# Side-chain replacements in a minibinder for a GNAT family N-acetyltransferase

The starting design is a 77-residue helical minibinder that lays its first helix across a GNAT family N-acetyltransferase.

Target: MNRAAWRIVTIRERPDLVPLVANWLWDAFWHPNGHPLEEVREILRECTAEVGTPQSFVLMAGEVPCGTASFVAADLEIRNEIGPWLAGVYVVPEARGQGCAQRLIETVEDAARDAGHNALFLYTHDAQKLYAALGWYVIEETVDAHRPVSIMRRDL

Starting binder: SGLSEEALEEMRFLYMLQKAAYEAFQITMEYLMEELEKAGGDEEAREQVLASMERQQEDFEARAEAFMESMKETMEQ

This is the structural model for those sequences.
Amino acid sequence: MNRAAWRIVTIRERPDLVPLVANWLWDAFWHPNGHPLEEVREILRECTAEVGTPQSFVLMAGEVPCGTASFVAADLEIRNEIGPWLAGVYVVPEARGQGCAQRLIETVEDAARDAGHNALFLYTHDAQKLYAALGWYVIEETVDAHRPVSIMRRDL
Amino acid sequence: SGLSEEALEEMRFLYMLQKAAYEAFQITMEYLMEELEKAGGDEEAREQVLASMERQQEDFEARAEAFMESMKETMEQ
Repeated sequence: MNRAAWRIVTIRERPDLVPLVANWLWDAFWHPNGHPLEEVREILRECTAEVGTPQSFVLMAGEVPCGTASFVAADLEIRNEIGPWLAGVYVVPEARGQGCAQRLIETVEDAARDAGHNALFLYTHDAQKLYAALGWYVIEETVDAHRPVSIMRRDL
Repeated sequence: SGLSEEALEEMRFLYMLQKAAYEAFQITMEYLMEELEKAGGDEEAREQVLASMERQQEDFEARAEAFMESMKETMEQ
């Protein structure tokens, strides 16, 4: 018996995954703020780049989607002069503790490197230790929508 | 005393994966229900959505069968 194989697909290759991924991101990040789910679906439908931004990746265990991360040109509005960004890292609760987030983060790092970028950015409210363990470092502490955030950088 | 630690870990993973598949199936079907309503009287659009729903149902059923087979194989080791 073989364990399920982990693989990464893109939304460009699998546009049928847009509704699922949109629901994950909306429920995890946007629902408390009242943003419409259809807006998230439209953003994901636009993730069609073969190289560079925007791309969205889905981690699969066999045929079962388990997580996502995105590579985008802009993410944090108050710092829209820097980029590109790692955004929307999410792993389903059932698949946590299996290294899924690391696999997705590394996929976006590789995509940014392949596109010729020297750096990748993210912002986070509370995952600084996870990203620090993966070689990211804080470049700024600020406030977005009345919440403290850390802006972090990865050298590529 | 029964199953090895490795077999128990594999069974926990298979069960968790089937639960994730069920939730993905539910989300996808809810979206397709919305699309069916949006299609209204557009017969071609309705047929495409209904075909997609049938495929999702069939794929989920096939995954459930594969899950049961994988559980049996793991228990036999």

All structures and binding effects here come from prediction, not from experiments.

The binder's Phe13, Leu17, Ala21, Ala24 and Ile27 cover a mostly nonpolar strip that includes the target's Trp6, Val64 and Leu20. On either side, binder Glu10 and Glu34 form salt bridges with target Arg3 and Arg41, respectively. Each trial is compared with the reference, meaning the best design so far.

## Trial 1: arginine in place of Glu10

The modelled interaction gets weaker. In the reference, Glu10 rests against the target's Met1 and pairs with its Arg3. Arginine would turn that attraction into repulsion, which may be why the variant cannot be placed reliably.

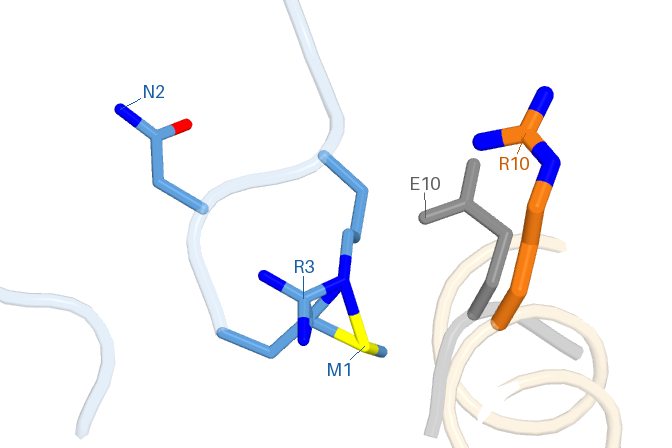
Arginine (orange) in place of Glu10 (gray), with target Met1, Asn2 and Arg3 (blue). Dashes in these pictures mark polar contacts in a single prediction; a bond that most other predictions lack is treated as absent in the text.

## Trial 2: leucine in place of Phe13

This replacement is predicted to impair binding. Phe13 lies against the target's Trp6 and Gln98, whereas the variant's position is uncertain. Leucine keeps the hydrophobic character but probably cannot match the ring's broad packing surface.

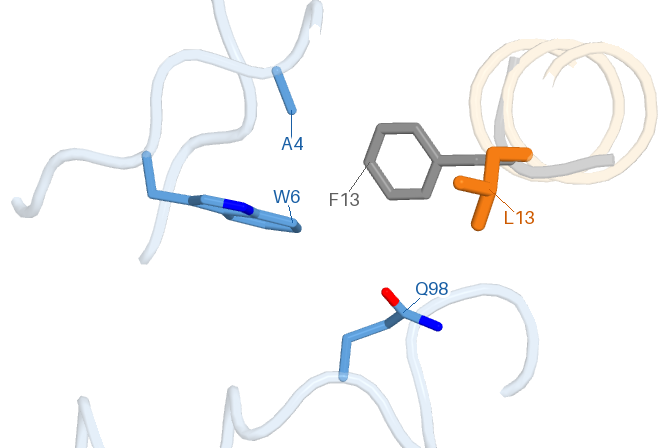
Leucine in place of Phe13, with target Ala4, Trp6 and Gln98.

## Trial 3: tyrosine in place of Glu10

The calculation disfavors tyrosine, and again no dependable binding arrangement emerges. Both replacements at this position remove the negative charge facing the target's Arg3, suggesting that the salt bridge helps anchor the starting design.

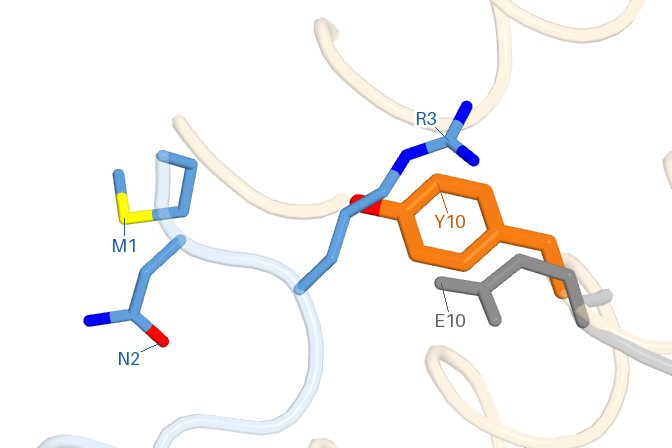
Tyrosine in place of Glu10, with target Met1, Asn2 and Arg3.

## Trial 4: glutamate in place of Ala24

Predicted binding suffers badly. Ala24 sets its methyl group against the target's Leu20. The variant has no trustworthy placement, plausibly because a larger, charged side chain would have to shed water to enter this nonpolar spot.

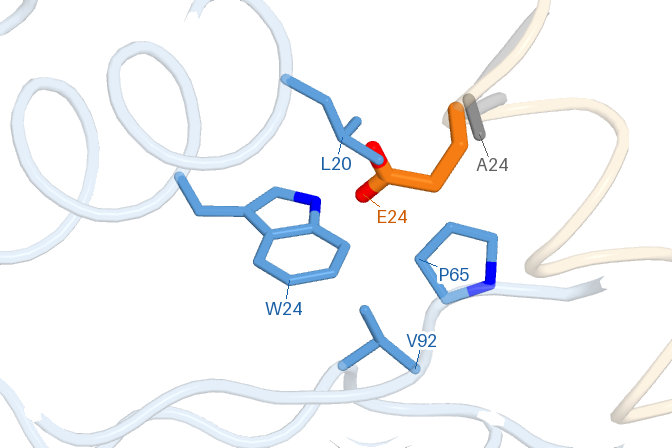
Glutamate in place of Ala24, overlaid on the reference pose, with target Leu20, Trp24, Pro65 and Val92.

## Trial 5: lysine in place of Glu73

The modelled interaction is essentially unchanged. This position on the binder's second helix makes no lasting target contact with either charge.

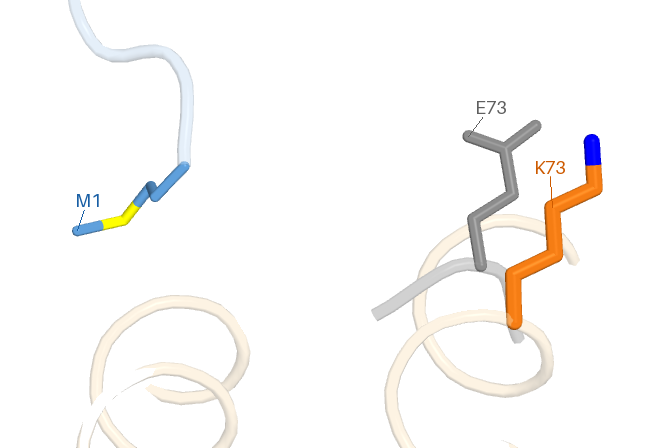
Lysine in place of Glu73, with target Met1.

## Trial 6: aspartate in place of Glu73

The calculation is just as indifferent to aspartate. The shorter acid also finds no steady partner, and the starting design remains the reference.

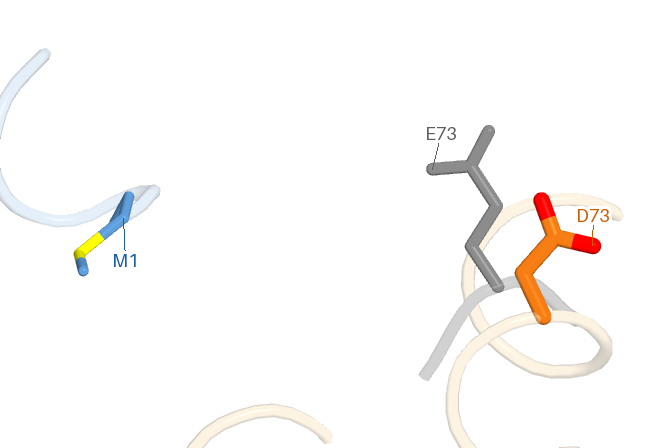
Aspartate in place of Glu73, with target Met1.

## Trial 7: lysine in place of Glu23

The modelled interaction gets much stronger. Glu23 holds a negative charge close to the target's Glu94, whereas lysine packs against that residue and forms a salt bridge with it. The size of the gain probably reflects removing a repulsion and adding an attraction at once. This variant becomes the reference.

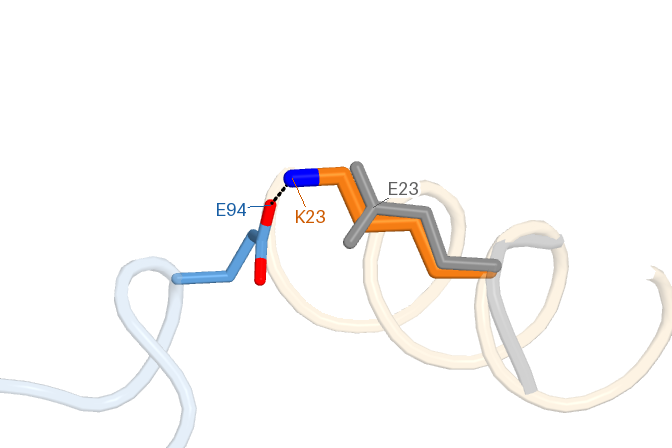
Lysine in place of Glu23, with target Glu94.

## Trial 8: asparagine in place of Met16 and Ala20, glutamine in place of Ile27, tyrosine in place of Lys38

The calculation strongly disfavors this set. In the reference, Met16 and Ala20 touch the target's Glu94, Ile27 covers its Leu20 and Asn23, and Lys38 only grazes its Glu38. The variant cannot be positioned with confidence. Making so much of the binding face polar is a likely cause, though no single replacement can be blamed.

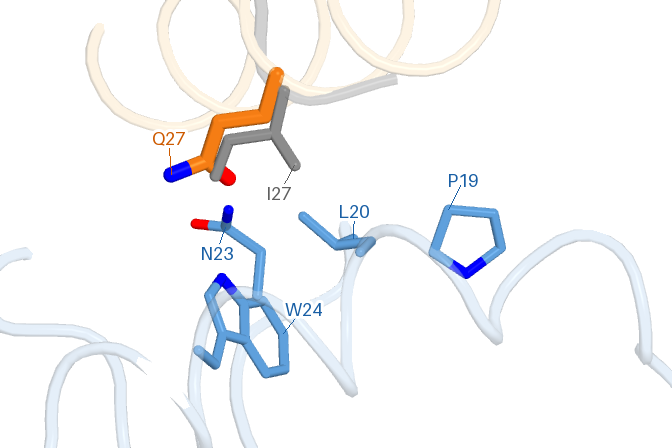
Glutamine in place of Ile27, overlaid on the reference pose, with target Pro19, Leu20, Asn23 and Trp24.

## Trial 9: isoleucine in place of Ala20, lysine in place of Gln56 and Gln57, glutamate in place of Asp59

Together, these are predicted to improve binding. Where alanine touches only the target's Glu94, isoleucine also reaches its Val64 and Val92, extending the hydrophobic packing. Binder position 56, previously without a steady partner, now forms a salt bridge with target Asp16, although it also approaches the like-charged Arg14. Positions 57 and 59 make no regular contact before or after.

The packing and the salt bridge could both contribute, and this trial cannot separate them. All four replacements enter the reference.

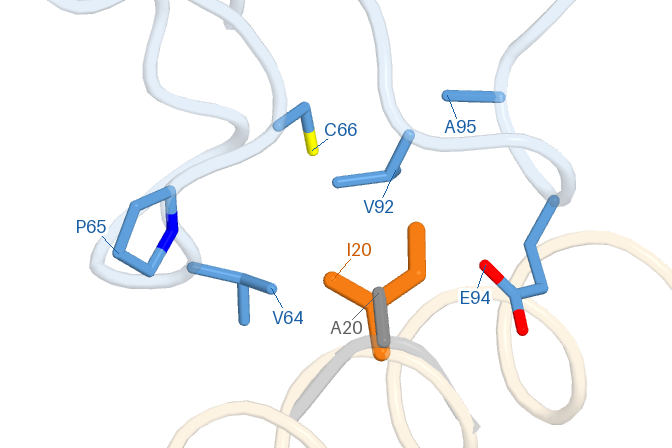
Isoleucine in place of Ala20, with target Val64, Pro65, Cys66, Val92, Glu94 and Ala95.

## Trial 10: leucine in place of Met68

Predicted binding holds about level. Neither side chain engages the target consistently. Elsewhere, binder Glu10 regains its pairing with target Arg3 and binder Phe13 touches target Ala4, without apparent benefit. The reference keeps methionine.

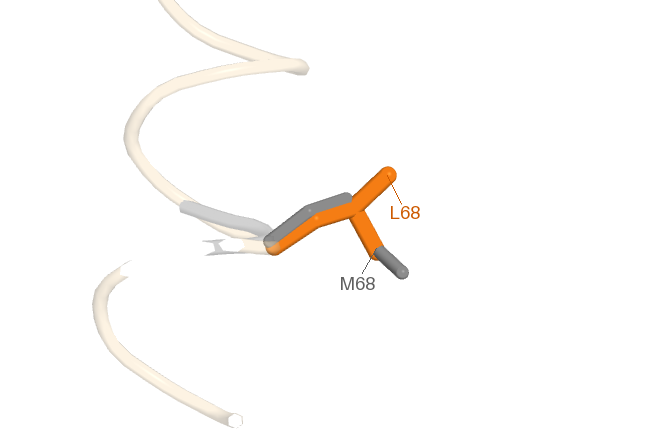
Leucine in place of Met68, with no target residue near enough to draw.

## Trial 11: valine in place of Glu10, leucine in place of Phe13, arginine in place of Met16, alanine in place of Glu34

The modelled interaction becomes far weaker, and its geometry is uncertain. In this reference, Glu10 merely brushes the target's Met1. However, Phe13 packs against its Arg3 and Trp6, Met16 against its Glu94, and Glu34 pairs with its Arg41. Losing the ring and that salt bridge may loosen both ends of the interface. Leucine at 13 is already disfavored alone, but its share here is unknown.

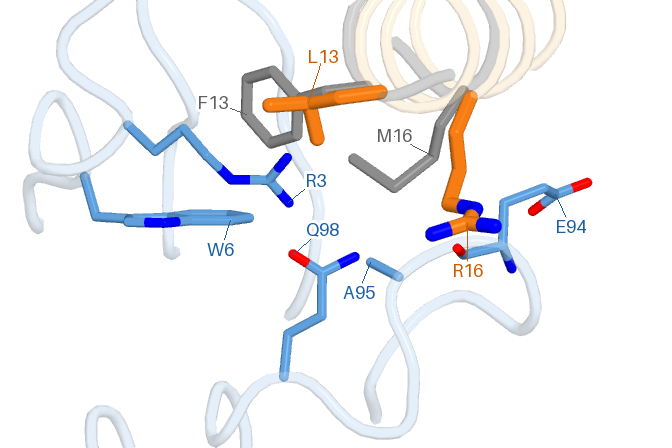
Leucine in place of Phe13 and arginine in place of Met16, overlaid on the reference pose, with target Arg3, Trp6, Glu94, Ala95 and Gln98.

## Trial 12: aspartate in place of Glu9, Ala24 and Glu34, tryptophan in place of Tyr31

This combination is predicted to impair binding severely. Glu9 forms a salt bridge and a backbone hydrogen bond with the target's Arg3, and Glu34 pairs with its Arg41. The shorter aspartates lose these links, presumably for lack of reach. Asp24 still touches target Leu20, but brings a charge to a nonpolar surface. Trp31 keeps tyrosine's contacts with target Pro19 and Arg41.

The binder's Ile20 and Lys23 also stop packing on target Glu94, and its Ala21 leaves target Val64. New contacts, including a salt bridge from binder Glu59 to target Arg14, evidently do not compensate.

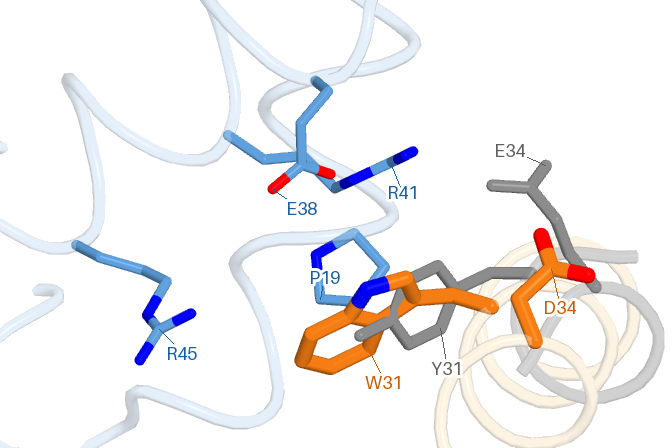
Tryptophan in place of Tyr31 and aspartate in place of Glu34, with target Pro19, Glu38, Arg41 and Arg45.

## Trial 13: valine in place of Arg63

The calculation shows no real preference. Both side chains rest on the target's Val64, so this contact seems not to need a charge. Binder Lys56 packs closer to target Asp16, but the binder's negative Glu59 approaches it too. The reference is unchanged.

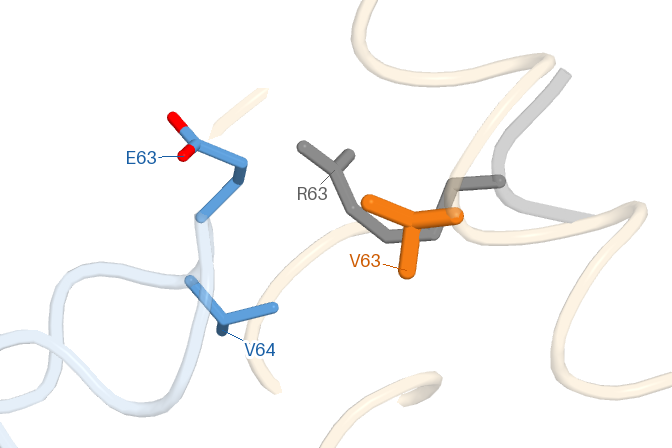
Valine in place of Arg63, with target Glu63 and Val64.

## Trial 14: glutamine in place of Met16, arginine in place of Leu17, tyrosine in place of Ala21, phenylalanine in place of Tyr31

The modelled interaction weakens sharply. Gln16 keeps methionine's packing on the target's Glu94 and adds hydrogen bonds to that residue's backbone and to Gln98. Arg17 hydrogen-bonds to the backbone of target Ala61 but gives up leucine's contact with Val64. Tyr21 and Phe31 retain their predecessors' partners.

Meanwhile, binder Phe13 loses target Trp6, and binder Arg63 loses target Val64. The added hydrogen bonds appear to be a poor trade for the lost packing, though the individual effects are unresolved.

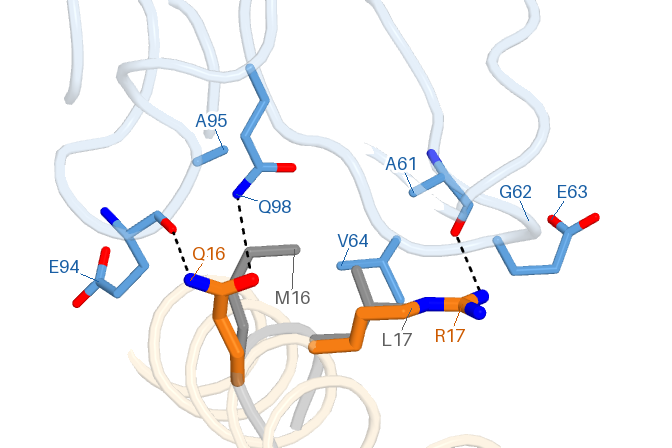
Arginine in place of Leu17 and glutamine in place of Met16, with target Ala61, Gly62, Glu63, Val64, Glu94, Ala95 and Gln98.

## Trial 15: phenylalanine in place of Ile20

Phenylalanine is heavily disfavored by the calculation. It touches the target's Val64, Val92 and Glu94 just as isoleucine does, so the contacts do not explain the drop. The rigid ring may be too bulky for a space that accepts alanine and isoleucine.

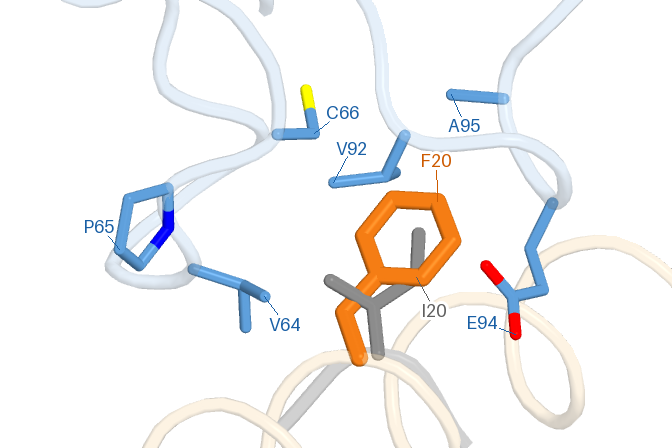
Phenylalanine in place of Ile20, with target Val64, Pro65, Cys66, Val92, Glu94 and Ala95.

## Trial 16: histidine in place of Glu10, tryptophan in place of Leu14, glycine in place of Ile27, lysine in place of Arg63

Predicted binding falls steeply, leaving no convincing placement. In the reference, Glu10 and Leu14 have little or no target contact, while Arg63 touches the target's Val64. Glycine is a plausible culprit, since it removes Ile27's packing on target Leu20 and Asn23 and tends to destabilize helices. It is not tested alone, however.

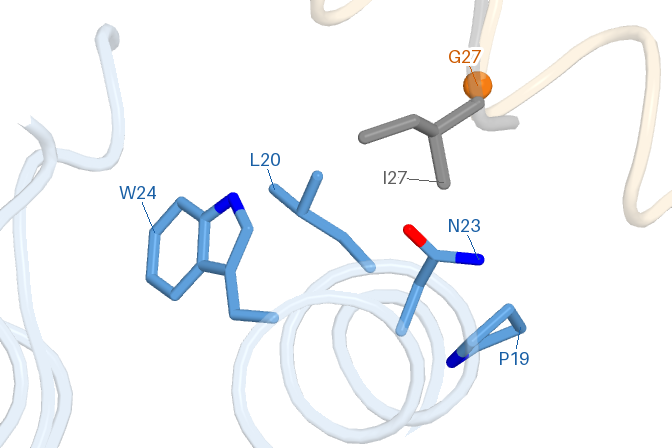
Glycine in place of Ile27, overlaid on the reference pose, with target Pro19, Leu20, Asn23 and Trp24.

## The resulting design

The best design overall comes from trial 9 and carries Ile20, Lys23, Lys56, Lys57 and Glu59. Its interface is modelled with confidence, and its predicted binding is far stronger than that of the start.

Final binder: SGLSEEALEEMRFLYMLQKIAYKAFQITMEYLMEELEKAGGDEEAREQVLASMERKKEEFEARAEAFMESMKETMEQ

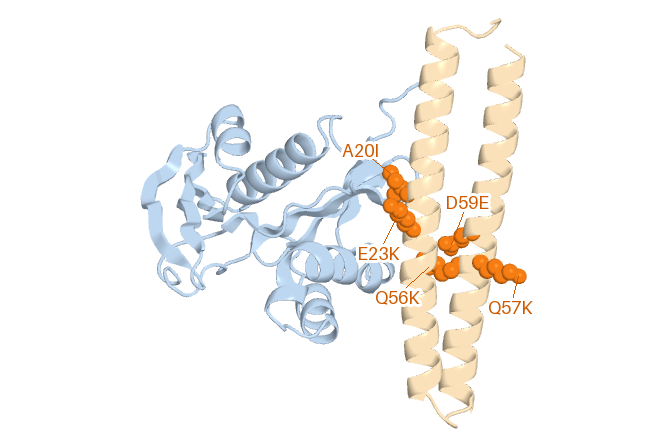
The final complex, with the target pale blue, the binder pale orange and side chains that differ from the start as orange spheres.

## What this target wants

The predictions favor a first helix with a well-fitted nonpolar face. That means an aromatic ring at 13 against target Trp6, Leu17 and Ala21 against target Val64, and a medium-sized hydrophobic residue at 20 reaching target Val92. Small Ala24 and larger Ile27 cover target Leu20, with Tyr31 on target Pro19 and Arg41.

Around that face, they favor complementary charges. The clearest case is Lys23 opposite target Glu94. Glutamates at 9 or 10 face target Arg3, Glu34 faces target Arg41, and Lys56 may help at target Asp16. Binder positions 63, 68 and 73 tolerate the replacements tried.

The calculations argue against an acid at 23 or 24, leucine at 13, phenylalanine at 20, and arginine or tyrosine at 10. On the less direct evidence of combined replacements, they also discourage shortening the salt-bridging glutamates or trading hydrophobic packing for polar contacts.